User: The target is ribonuclease VapC from Actinomycetota, possibly a single domain of it, and the binder is a nanobody. What is the site like?

Target: MIVIEASAMIGALVDEPANPELLALLADEELHAPALLDFEVASALRGHVRGGLLDRARLDEAVEDFAALHIGRHHMTEALGEILELRDNFTAYDAAYVVLARVLAVPLVTSDAKMREAERLGARVQLFRPGTD

Starting nanobody: QVQLVESGGGLVQPGGSLRLSCAASGFSFSSAFLTWVRQAPGKGPEWIAVIYASGIRSRTDSTKGRFTISRDNAKNTLYLQMTSLKPEDTALYYCAKARRLLGRFDYRGPGTQVTVSS

Modelled complex:
Amino acid sequence: MIVIEASAMIGALVDEPANPELLALLADEELHAPALLDFEVASALRGHVRGGLLDRARLDEAVEDFAALHIGRHHMTEALGEILELRDNFTAYDAAYVVLARVLAVPLVTSDAKMREAERLGARVQLFRPGTD
Amino acid sequence: QVQLVESGGGLVQPGGSLRLSCAASGFSFSSAFLTWVRQAPGKGPEWIAVIYASGIRSRTDSTKGRFTISRDNAKNTLYLQMTSLKPEDTALYYCAKARRLLGRFDYRGPGTQVTVSS
């Protein structure tokens, strides 16, 4: 069981090449995220298409792949206090993932190196490098 | 209607070379995540190589340096260049349009037989 953070989710959907260890992890684990994930994915896919990095056929496939993943989505209203306690370290968006990972006592899976700071705040972080070539 | 049709298989001696082709139609070839897979008798499928829409390639360690995947988007054709063939390369080889996350094929071809024997 893991919390999947938006940068890792986007990398799995669109990176060329994708990180194979990340893809294996997503295939094998029960996935959780704040409900916010859907809008972060939509925003990032929009940016890729507008930036010329992703054509319509690949966009449609990324949306289908994301929708086919079984992800437990969490409304973070009851965690707003905990989220705001992290205000000096993270945006509310990033803190939502950190808090959920702490509450569920599971790893936070990310491709964003700044999220490693959450280890100092009691979260387990698994960092996956973005695909490169 | 979607089609993937492989060709270029056959009987070859150890050390020989073959070029497999996969003619595709009925989907956006240039945007597709494409792969070659082989299946030897009595064994499960083995992933050989993939090519992304960008042209970036990845391949299994067991064939590294001997097999090269490529694509020609103008001809809607996927290739596998095979060199230094060994008897353990004997298998049915097929191409597929795949999804990276689901571990599944959207479409696959019927395959072409490659037999490496003296």
């Amino acid at each position: 069981m893991i919390v999947i953070e938006a940068s890792a989710m986007i990398g799995a959907l669109v990176d060329e090449p994708a990180n194979p260890e990340l893809l294996a992890l997503l295939a094998d684990e029960e996935l959780h995220a704040p409900a916010l994930l859907d809008f972060e994915v939509a925003s990032a896919l929009r940016g890729h298409v507008r930036g010329g990095l992703l054509d319509r056929a690949r966009l449609d496939e990324a949306v289908e792949d994301f929708a086919a993943l079984h992800i437990g989505r969490h409304h973070m209203t009851e965690a707003l206090g905990e989220i705001l306690e992290l205000r000096d370290n993270f945006t509310a968006y990033d803190a939502a993932y950190v808090v959920l990972a702490r509450v569920l006592a599971v790893p936070l899976v990310t491709s964003d190196a700044k999220m490693r700071e959450a280890e100092r705040l009691g979260a387990r972080v698994q960092l996956f490098r973005p695909g490169t070539d | 209607q979607v089609q993937l049709v492989e060709s270029g298989g056959g009987l070859v001696q150890p050390g020989g070379s073959l070029r497999l082709s996969c003619a595709a139609s009925g989907f956006s070839f240039s945007s597709a995540f494409l792969t070659w897979v082989r299946q030897a008798p009595g064994k499960g499928p083995e992933w050989i190589a993939v090519i992304y829409a960008s042209g970036i390639r990845s391949r299994t360690d067991s064939t590294k340096g001997r097999f090269t995947i490529s694509r020609d988007n103008a001809k809607n054709t996927l290739y596998l260049q095979m060199t230094s063939l060994k008897p353990e390369d004997t298998a049915l080889y097929y191409c597929a349009k795949a999804r990276r996350l689901l571990g599944r094929f959207d479409y696959r071809g019927p395959g072409t037989q490659v037999t490496v024997s003296s």

Expert: The site is mostly helical and rich in acidic residues. It includes the target's loop from D15 to A18, a helical stretch bearing E61, E64 and D65, and nonpolar residues such as L13 and L23. Numbering is sequential along each chain, with no antibody scheme. All structures and binding outcomes here are computed, not measured.

User: Binder R57, in CDR2, has no stable contact with the target. Would R57→K be a gain or a loss for binding?

Expert: Neither, by prediction. Lysine keeps the positive charge and likewise finds no lasting partner. The parent sequence, meaning the best design so far, keeps R57.

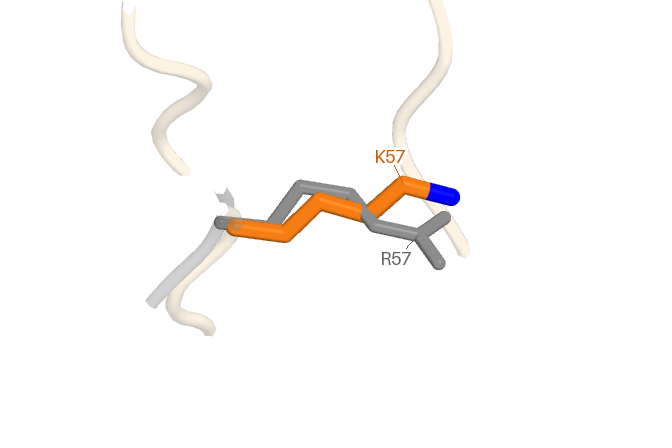
R57→K is shown with the old side chain gray and the new one orange; target residues, blue in close-ups, are too distant to appear. Throughout, dashed lines are the polar contacts of just the one model drawn; the description keeps to bonds found in a majority of the models.

User: Binder R99, in CDR3, rests against target E61 and forms salt bridges with E64 and D65. Is R99→N worth it?

Expert: Probably not; binding is predicted to fall sharply, and no reliable pose emerges. Asparagine is short and neutral, so it presumably cannot engage this acidic cluster. R99 stays.

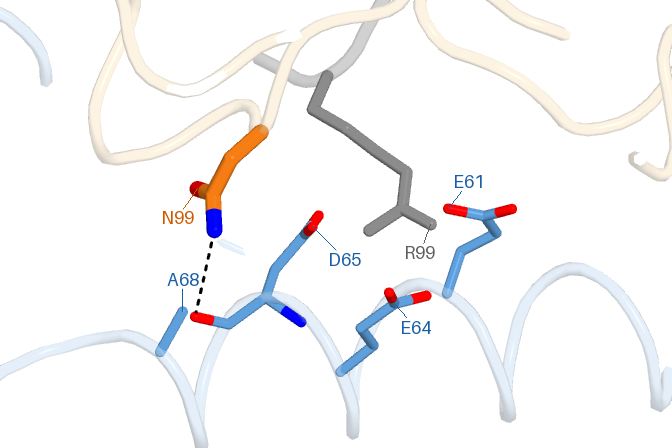
R99→N is shown with target E61, E64, D65 and A68.

User: Binder L101, in CDR3, lies against target L13 and L23. Does L101→G loosen the hold on the target?

Expert: Yes, the predicted hold is much weaker, so L101 stays. The binder's placement becomes uncertain. Glycine probably leaves the hydrophobic patch uncovered and makes the loop floppier.

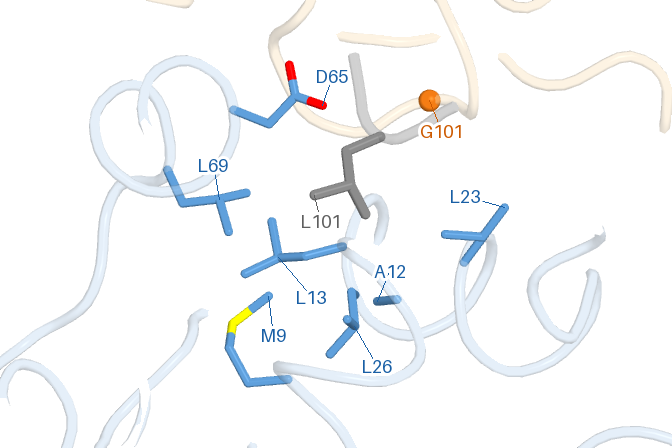
L101→G is shown with target residues including A12, L13, L23 and L69.

User: Neighbouring binder L102 only grazes target A68. State whether L102→V is favourable or unfavourable.

Expert: Unfavourable in the prediction, so L102 stays. There is no dependable pose, and so light a contact explains little, though shorter, beta-branched valine may suit the loop less well.

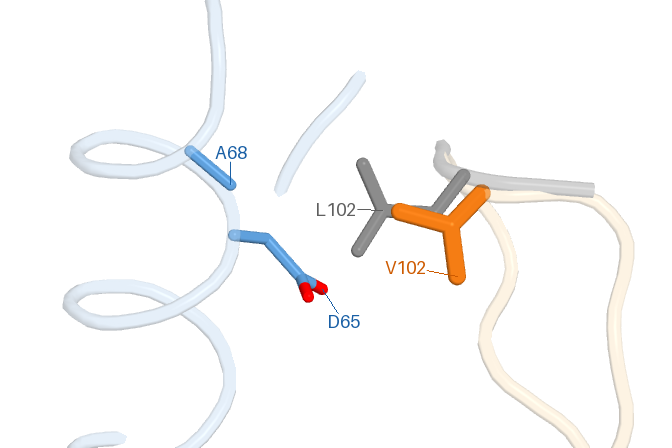
L102→V is shown with target D65 and A68.

User: Binder Y52, in CDR2, sits against target E16 and P17 and hydrogen-bonds to the A18 backbone. Does Y52→R reduce affinity?

Expert: Yes, predicted affinity drops steeply, with no clear binding arrangement. Although the target loop is acidic, a positive charge apparently cannot replace tyrosine's ring packing and hydrogen bond. Y52 stays.

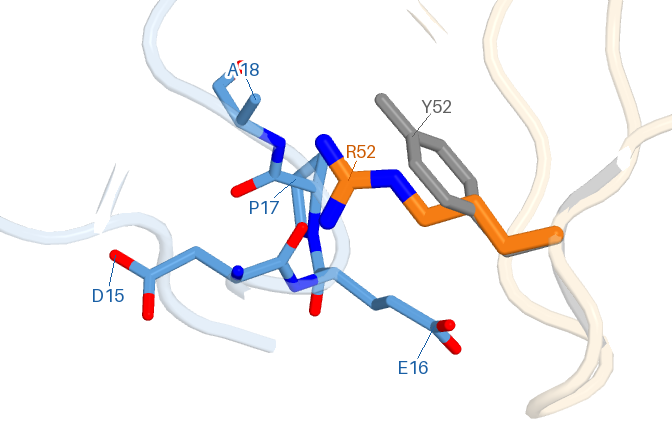
Y52→R is laid onto the parent's pose beside target D15, E16, P17 and A18.

User: Would R99→N/L101→F disrupt binding? It changes the binder's contacts with both the acidic cluster and target L13 and L23.

Expert: Yes, modelled binding is badly disrupted, and the variant is dropped. No trustworthy pose remains. R99→N is already very damaging alone, so phenylalanine's effect cannot be read.

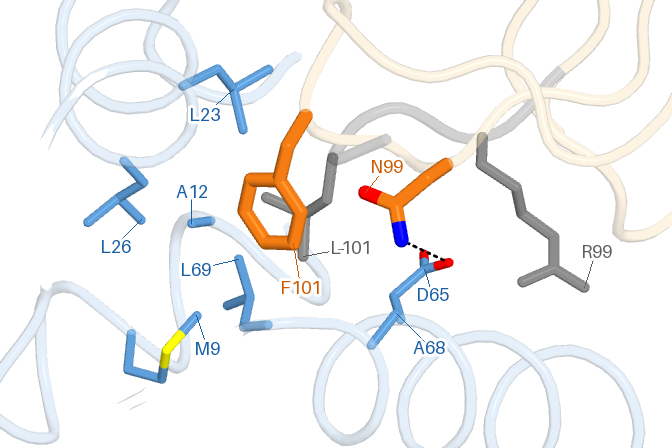
R99→N/L101→F is shown with target residues including L23, D65, A68 and L69.

User: Binder I56, in CDR2, touches target P17, while binder R99 pairs with target E64 and D65. Is I56→N/R99→Y a gain or a loss?

Expert: A large predicted loss, so neither mutation is kept. The pose is unresolved. Tyrosine cannot form salt bridges, which is a plausible cause, but the mutation at 56 may contribute.

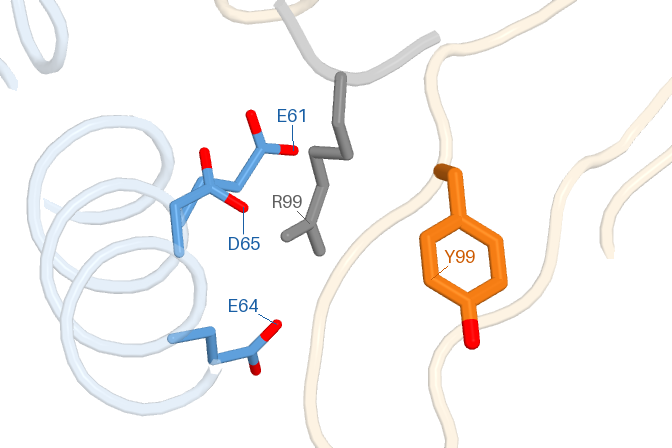
R99→Y is laid onto the parent's pose beside target E61, E64 and D65.

User: Binder G103, in CDR3, has no lasting target contact. Is G103→R worth it?

Expert: Probably, yes. A gain is predicted, and R103 joins the parent sequence. It has no stable contact itself, but binder L102 now meets target A27, and binder L101 trades target L23 for L69. Replacing glycine may restrain the loop, and positive charge may suit the acidic surface; the contacts do not settle this.

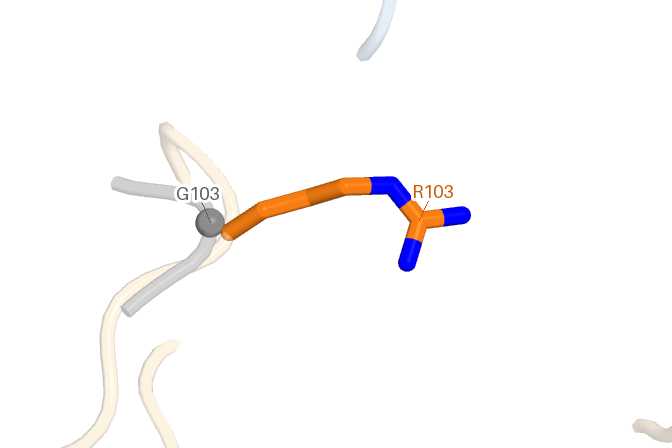
G103→R is shown with no target residue near enough to draw.

User: Binder I56 now touches target E16 and P17, while binder S58, also in CDR2, has no steady partner. Does I56→A/S58→Q loosen the hold?

Expert: No, the predicted hold becomes firmer, and both mutations are carried forward. A56 keeps both contacts, while Q58 lies against target P17 and hydrogen-bonds to the A18 backbone. In CDR3, L101 picks up target L13 and L23, and R103 replaces L102 against target A27; both binder leucines leave target L69. Glutamine's longer reach may explain the gain, but neither mutation is tested alone.

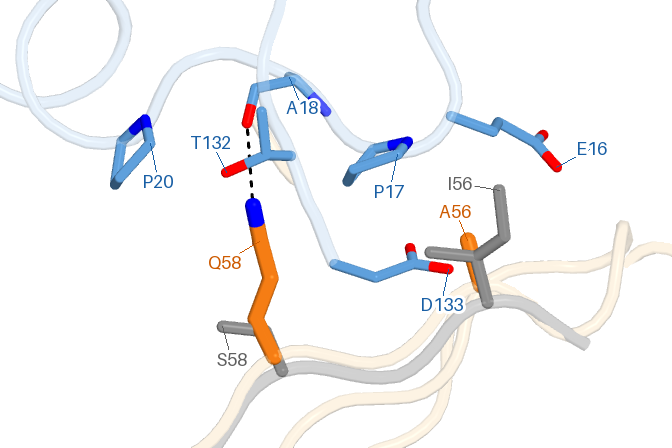
I56→A/S58→Q is shown with target residues including E16, P17, A18 and P20.

User: In this parent sequence, binder R57 just brushes target D133. State whether R57→K is favourable or unfavourable here.

Expert: Unfavourable by prediction, so R57 stays. Lysine makes no stable contact, perhaps because it is shorter, though so faint a contact is a thin explanation. A mutation that looks neutral in one background can be costly in another.

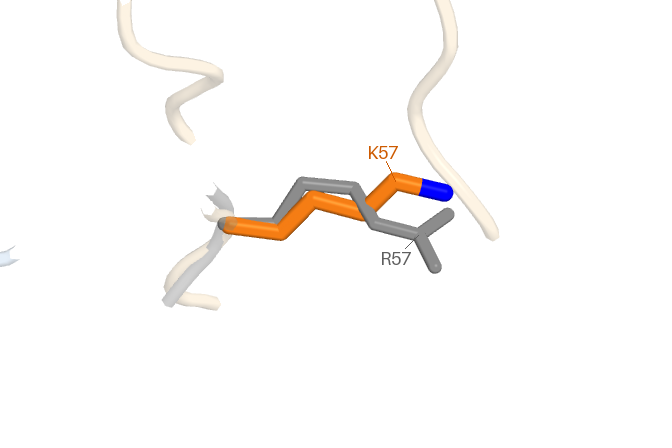
R57→K is shown with no target residue within drawing distance.

User: Binder A56 touches target E16 and P17. Binder R100, in CDR3, contacts target L13 and V14, hydrogen-bonds to the D15 backbone and salt-bridges E16, but sits near the target's positive R58. Does A56→K/R100→H reduce affinity?

Expert: Yes, computed affinity falls greatly, and the parent sequence stands. Without a credible pose, the cause is unclear. Lysine might crowd the target loop, or histidine might fit poorly.

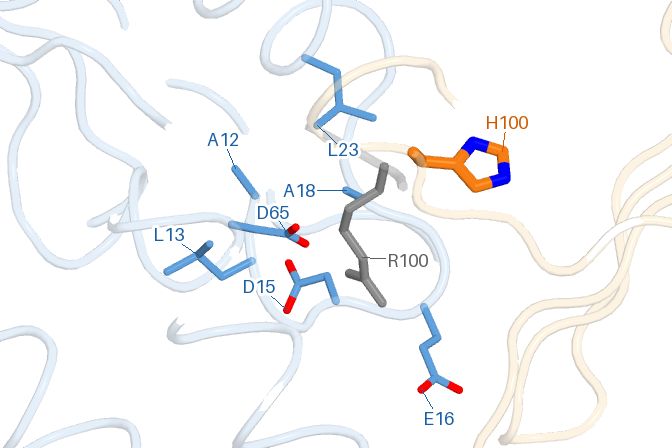
R100→H is shown with target residues including L13, D15 and E16.

User: In CDR2, binder A53 lightly touches target E16 and R58, and binder R57 brushes target D133. Would A53→Y/R57→N disrupt binding?

Expert: Yes, severe disruption is predicted, so neither is kept. Y53 presses against target E16 and R58, while N57 has no steady partner. Binder R100 gains a hydrogen bond to the target's A12 backbone and escapes target R58, but loses its E16 salt bridge. The bulky ring may disturb this region, although R57→N could share the blame.

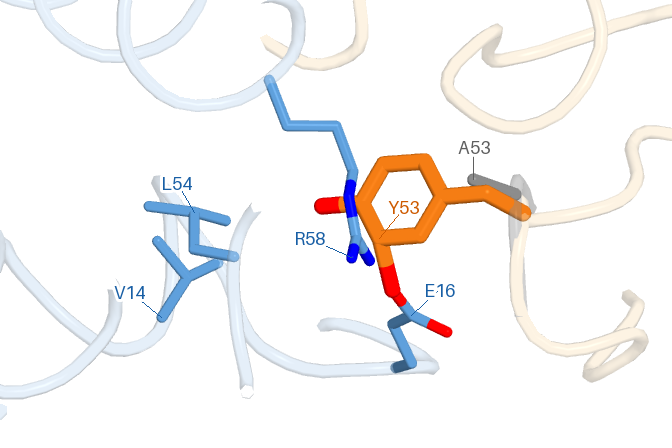
A53→Y is shown with target V14, E16, L54 and R58.

User: Binder S28, in CDR1, grazes target A57, and binder Y52 lies along target E16 to A18. Is S28→G/Y52→R a gain or a loss?

Expert: A large predicted loss, and the variant is set aside. Its placement is uncertain, as with Y52→R alone, so losing tyrosine is probably explanation enough.

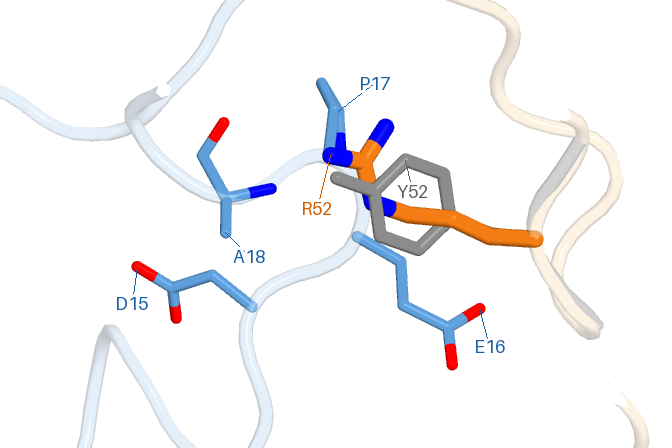
Y52→R is overlaid on the parent's pose with target D15 through A18.

User: Is S28→W/R99→N worth it? The binder's serine skims target A57, and its arginine engages the acidic cluster.

Expert: Probably not; binding is expected to fall sharply, so the parent sequence is unchanged. No convincing pose appears. The missing salt bridges probably mask whatever tryptophan does.

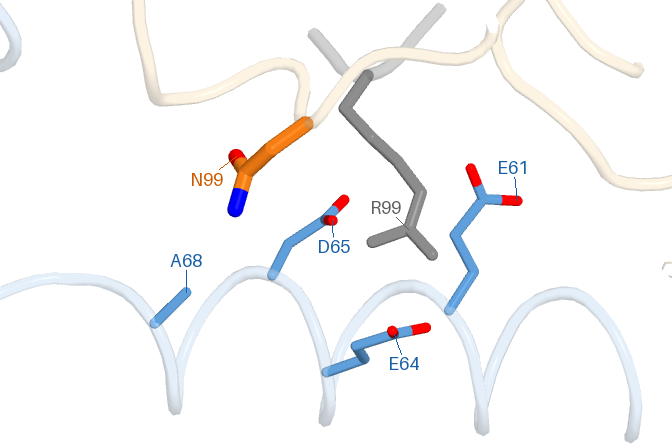
R99→N is shown beside target E61, E64, D65 and A68.

User: Does R99→Y alone loosen the hold, given that arginine's contacts with target E61, E64 and D65?

Expert: Yes, the modelled hold is far weaker, with no settled pose. Large tyrosine fares poorly just as small asparagine does, suggesting that bulk cannot stand in for charge. R99 stays.

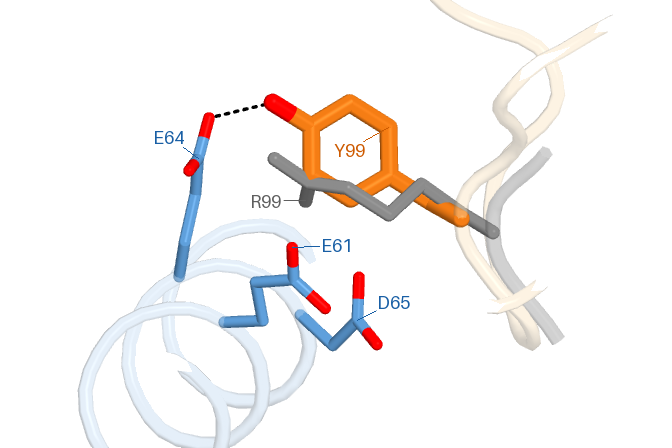
R99→Y is shown with target E61, E64 and D65.

User: Binder L34, in CDR1, has no persistent target contact. State whether L34→M is favourable or unfavourable.

Expert: Neither; it is predicted to be neutral. Methionine is similarly nonpolar and also makes no stable contact. The parent sequence keeps L34.

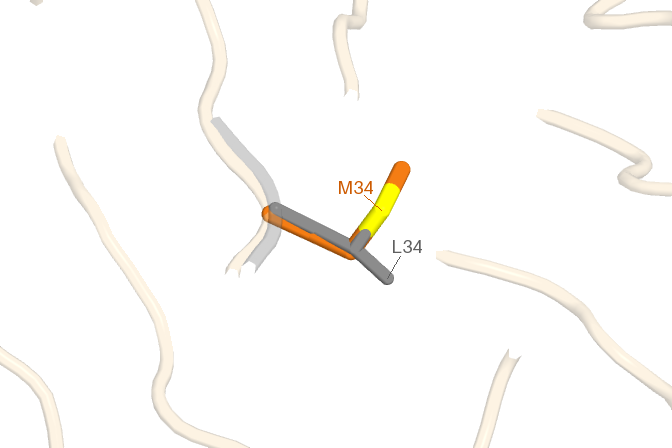
L34→M is shown with no target residue close enough to include.

User: Binder R100 still touches target L13 and V14, bonds to the D15 backbone and pairs with E16, close to target R58. Does R100→I reduce affinity?

Expert: No, predicted affinity increases, and I100 enters the parent sequence. Isoleucine only grazes target L23, but binder F33 now rests against target E16 and R58, and the binder's A53 backbone hydrogen-bonds to E16. Binder L101 loses a contact with target D65, and binder R103 loses a salt bridge with target D28. Removing the repulsion from target R58 may let CDR1 and CDR2 settle closer, outweighing the lost contacts.

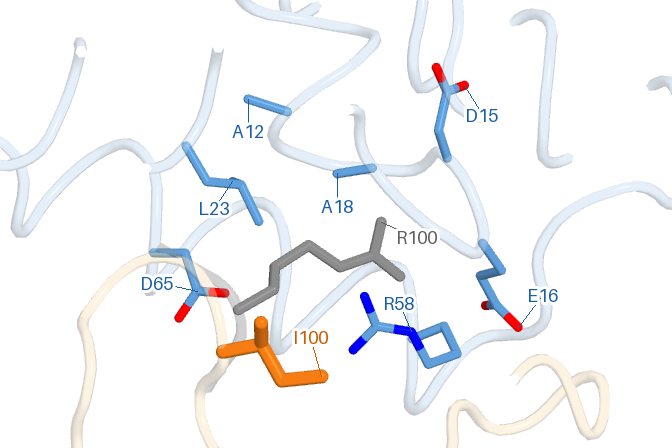
R100→I is shown with target residues including D15, E16, L23 and R58.

User: Binder R99 now salt-bridges target E61, E64 and D65, and binder L101 touches target A12, L13 and L23. Would R99→K/L101→M disrupt binding?

Expert: Yes, predicted binding suffers greatly, so neither is kept. K99 retains the salt bridges but no longer packs against target E61, and M101 adds target D65 and L69 to leucine's contacts. Binder S31 gains contact with target R58, binder D106 is no longer near the like-charged target E61, and binder Q58 loses its hydrogen bond to target A18. These shifts do not readily explain so large a drop, and neither mutation is isolated.

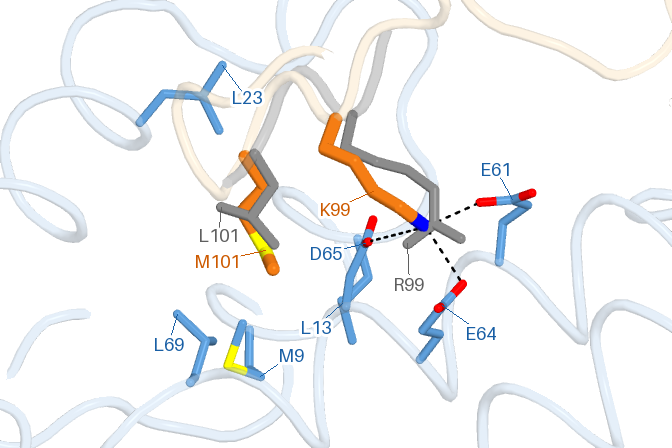
R99→K/L101→M is shown with target residues including L13, L23, E61, E64 and D65.

User: Which design is best overall?

Expert: The one carrying I56→A/S58→Q/R100→I/G103→R. It is predicted to bind far better than the start, with a confidently modelled interface.

Final nanobody: QVQLVESGGGLVQPGGSLRLSCAASGFSFSSAFLTWVRQAPGKGPEWIAVIYASGARQRTDSTKGRFTISRDNAKNTLYLQMTSLKPEDTALYYCAKARILLRRFDYRGPGTQVTVSS

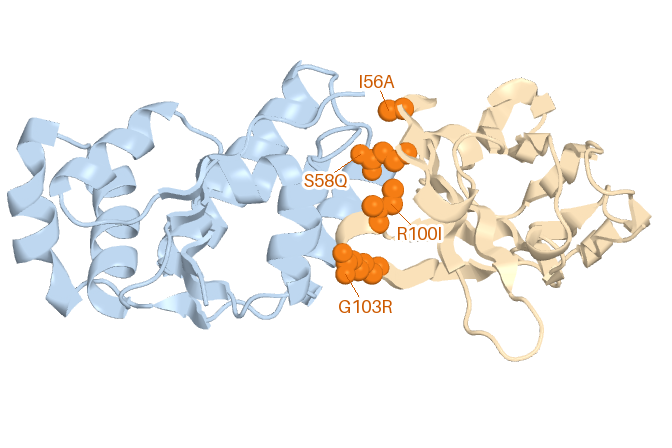
The final complex is shown with the target pale blue, the binder pale orange and the side chains that differ from the start as orange spheres.

User: What does this target want from a binder?

Expert: The predictions favour positive charge facing the target's E61, E64 and D65, supplied by binder R99, with binder K97 also pairing with E61. They favour leucines at binder 101, against target A12, L13 and L23, and at binder 102, against target D65, A68 and L69. Along the target's E16 to A18 loop, they favour aromatic packing from binder F33 and Y52, and hydrogen bonds from binder Y52, S54, Q58 and the A53 backbone.

Elsewhere on the binder, they prefer small A56 together with Q58, uncharged isoleucine at 100, and arginines at 57 and 103. They argue against neutral residues at 99, arginine at 52, and shrinking either CDR3 leucine. The pairs A53→Y/R57→N, A56→K/R100→H and even the conservative R99→K/L101→M are also disfavoured, though the share of each mutation is unknown.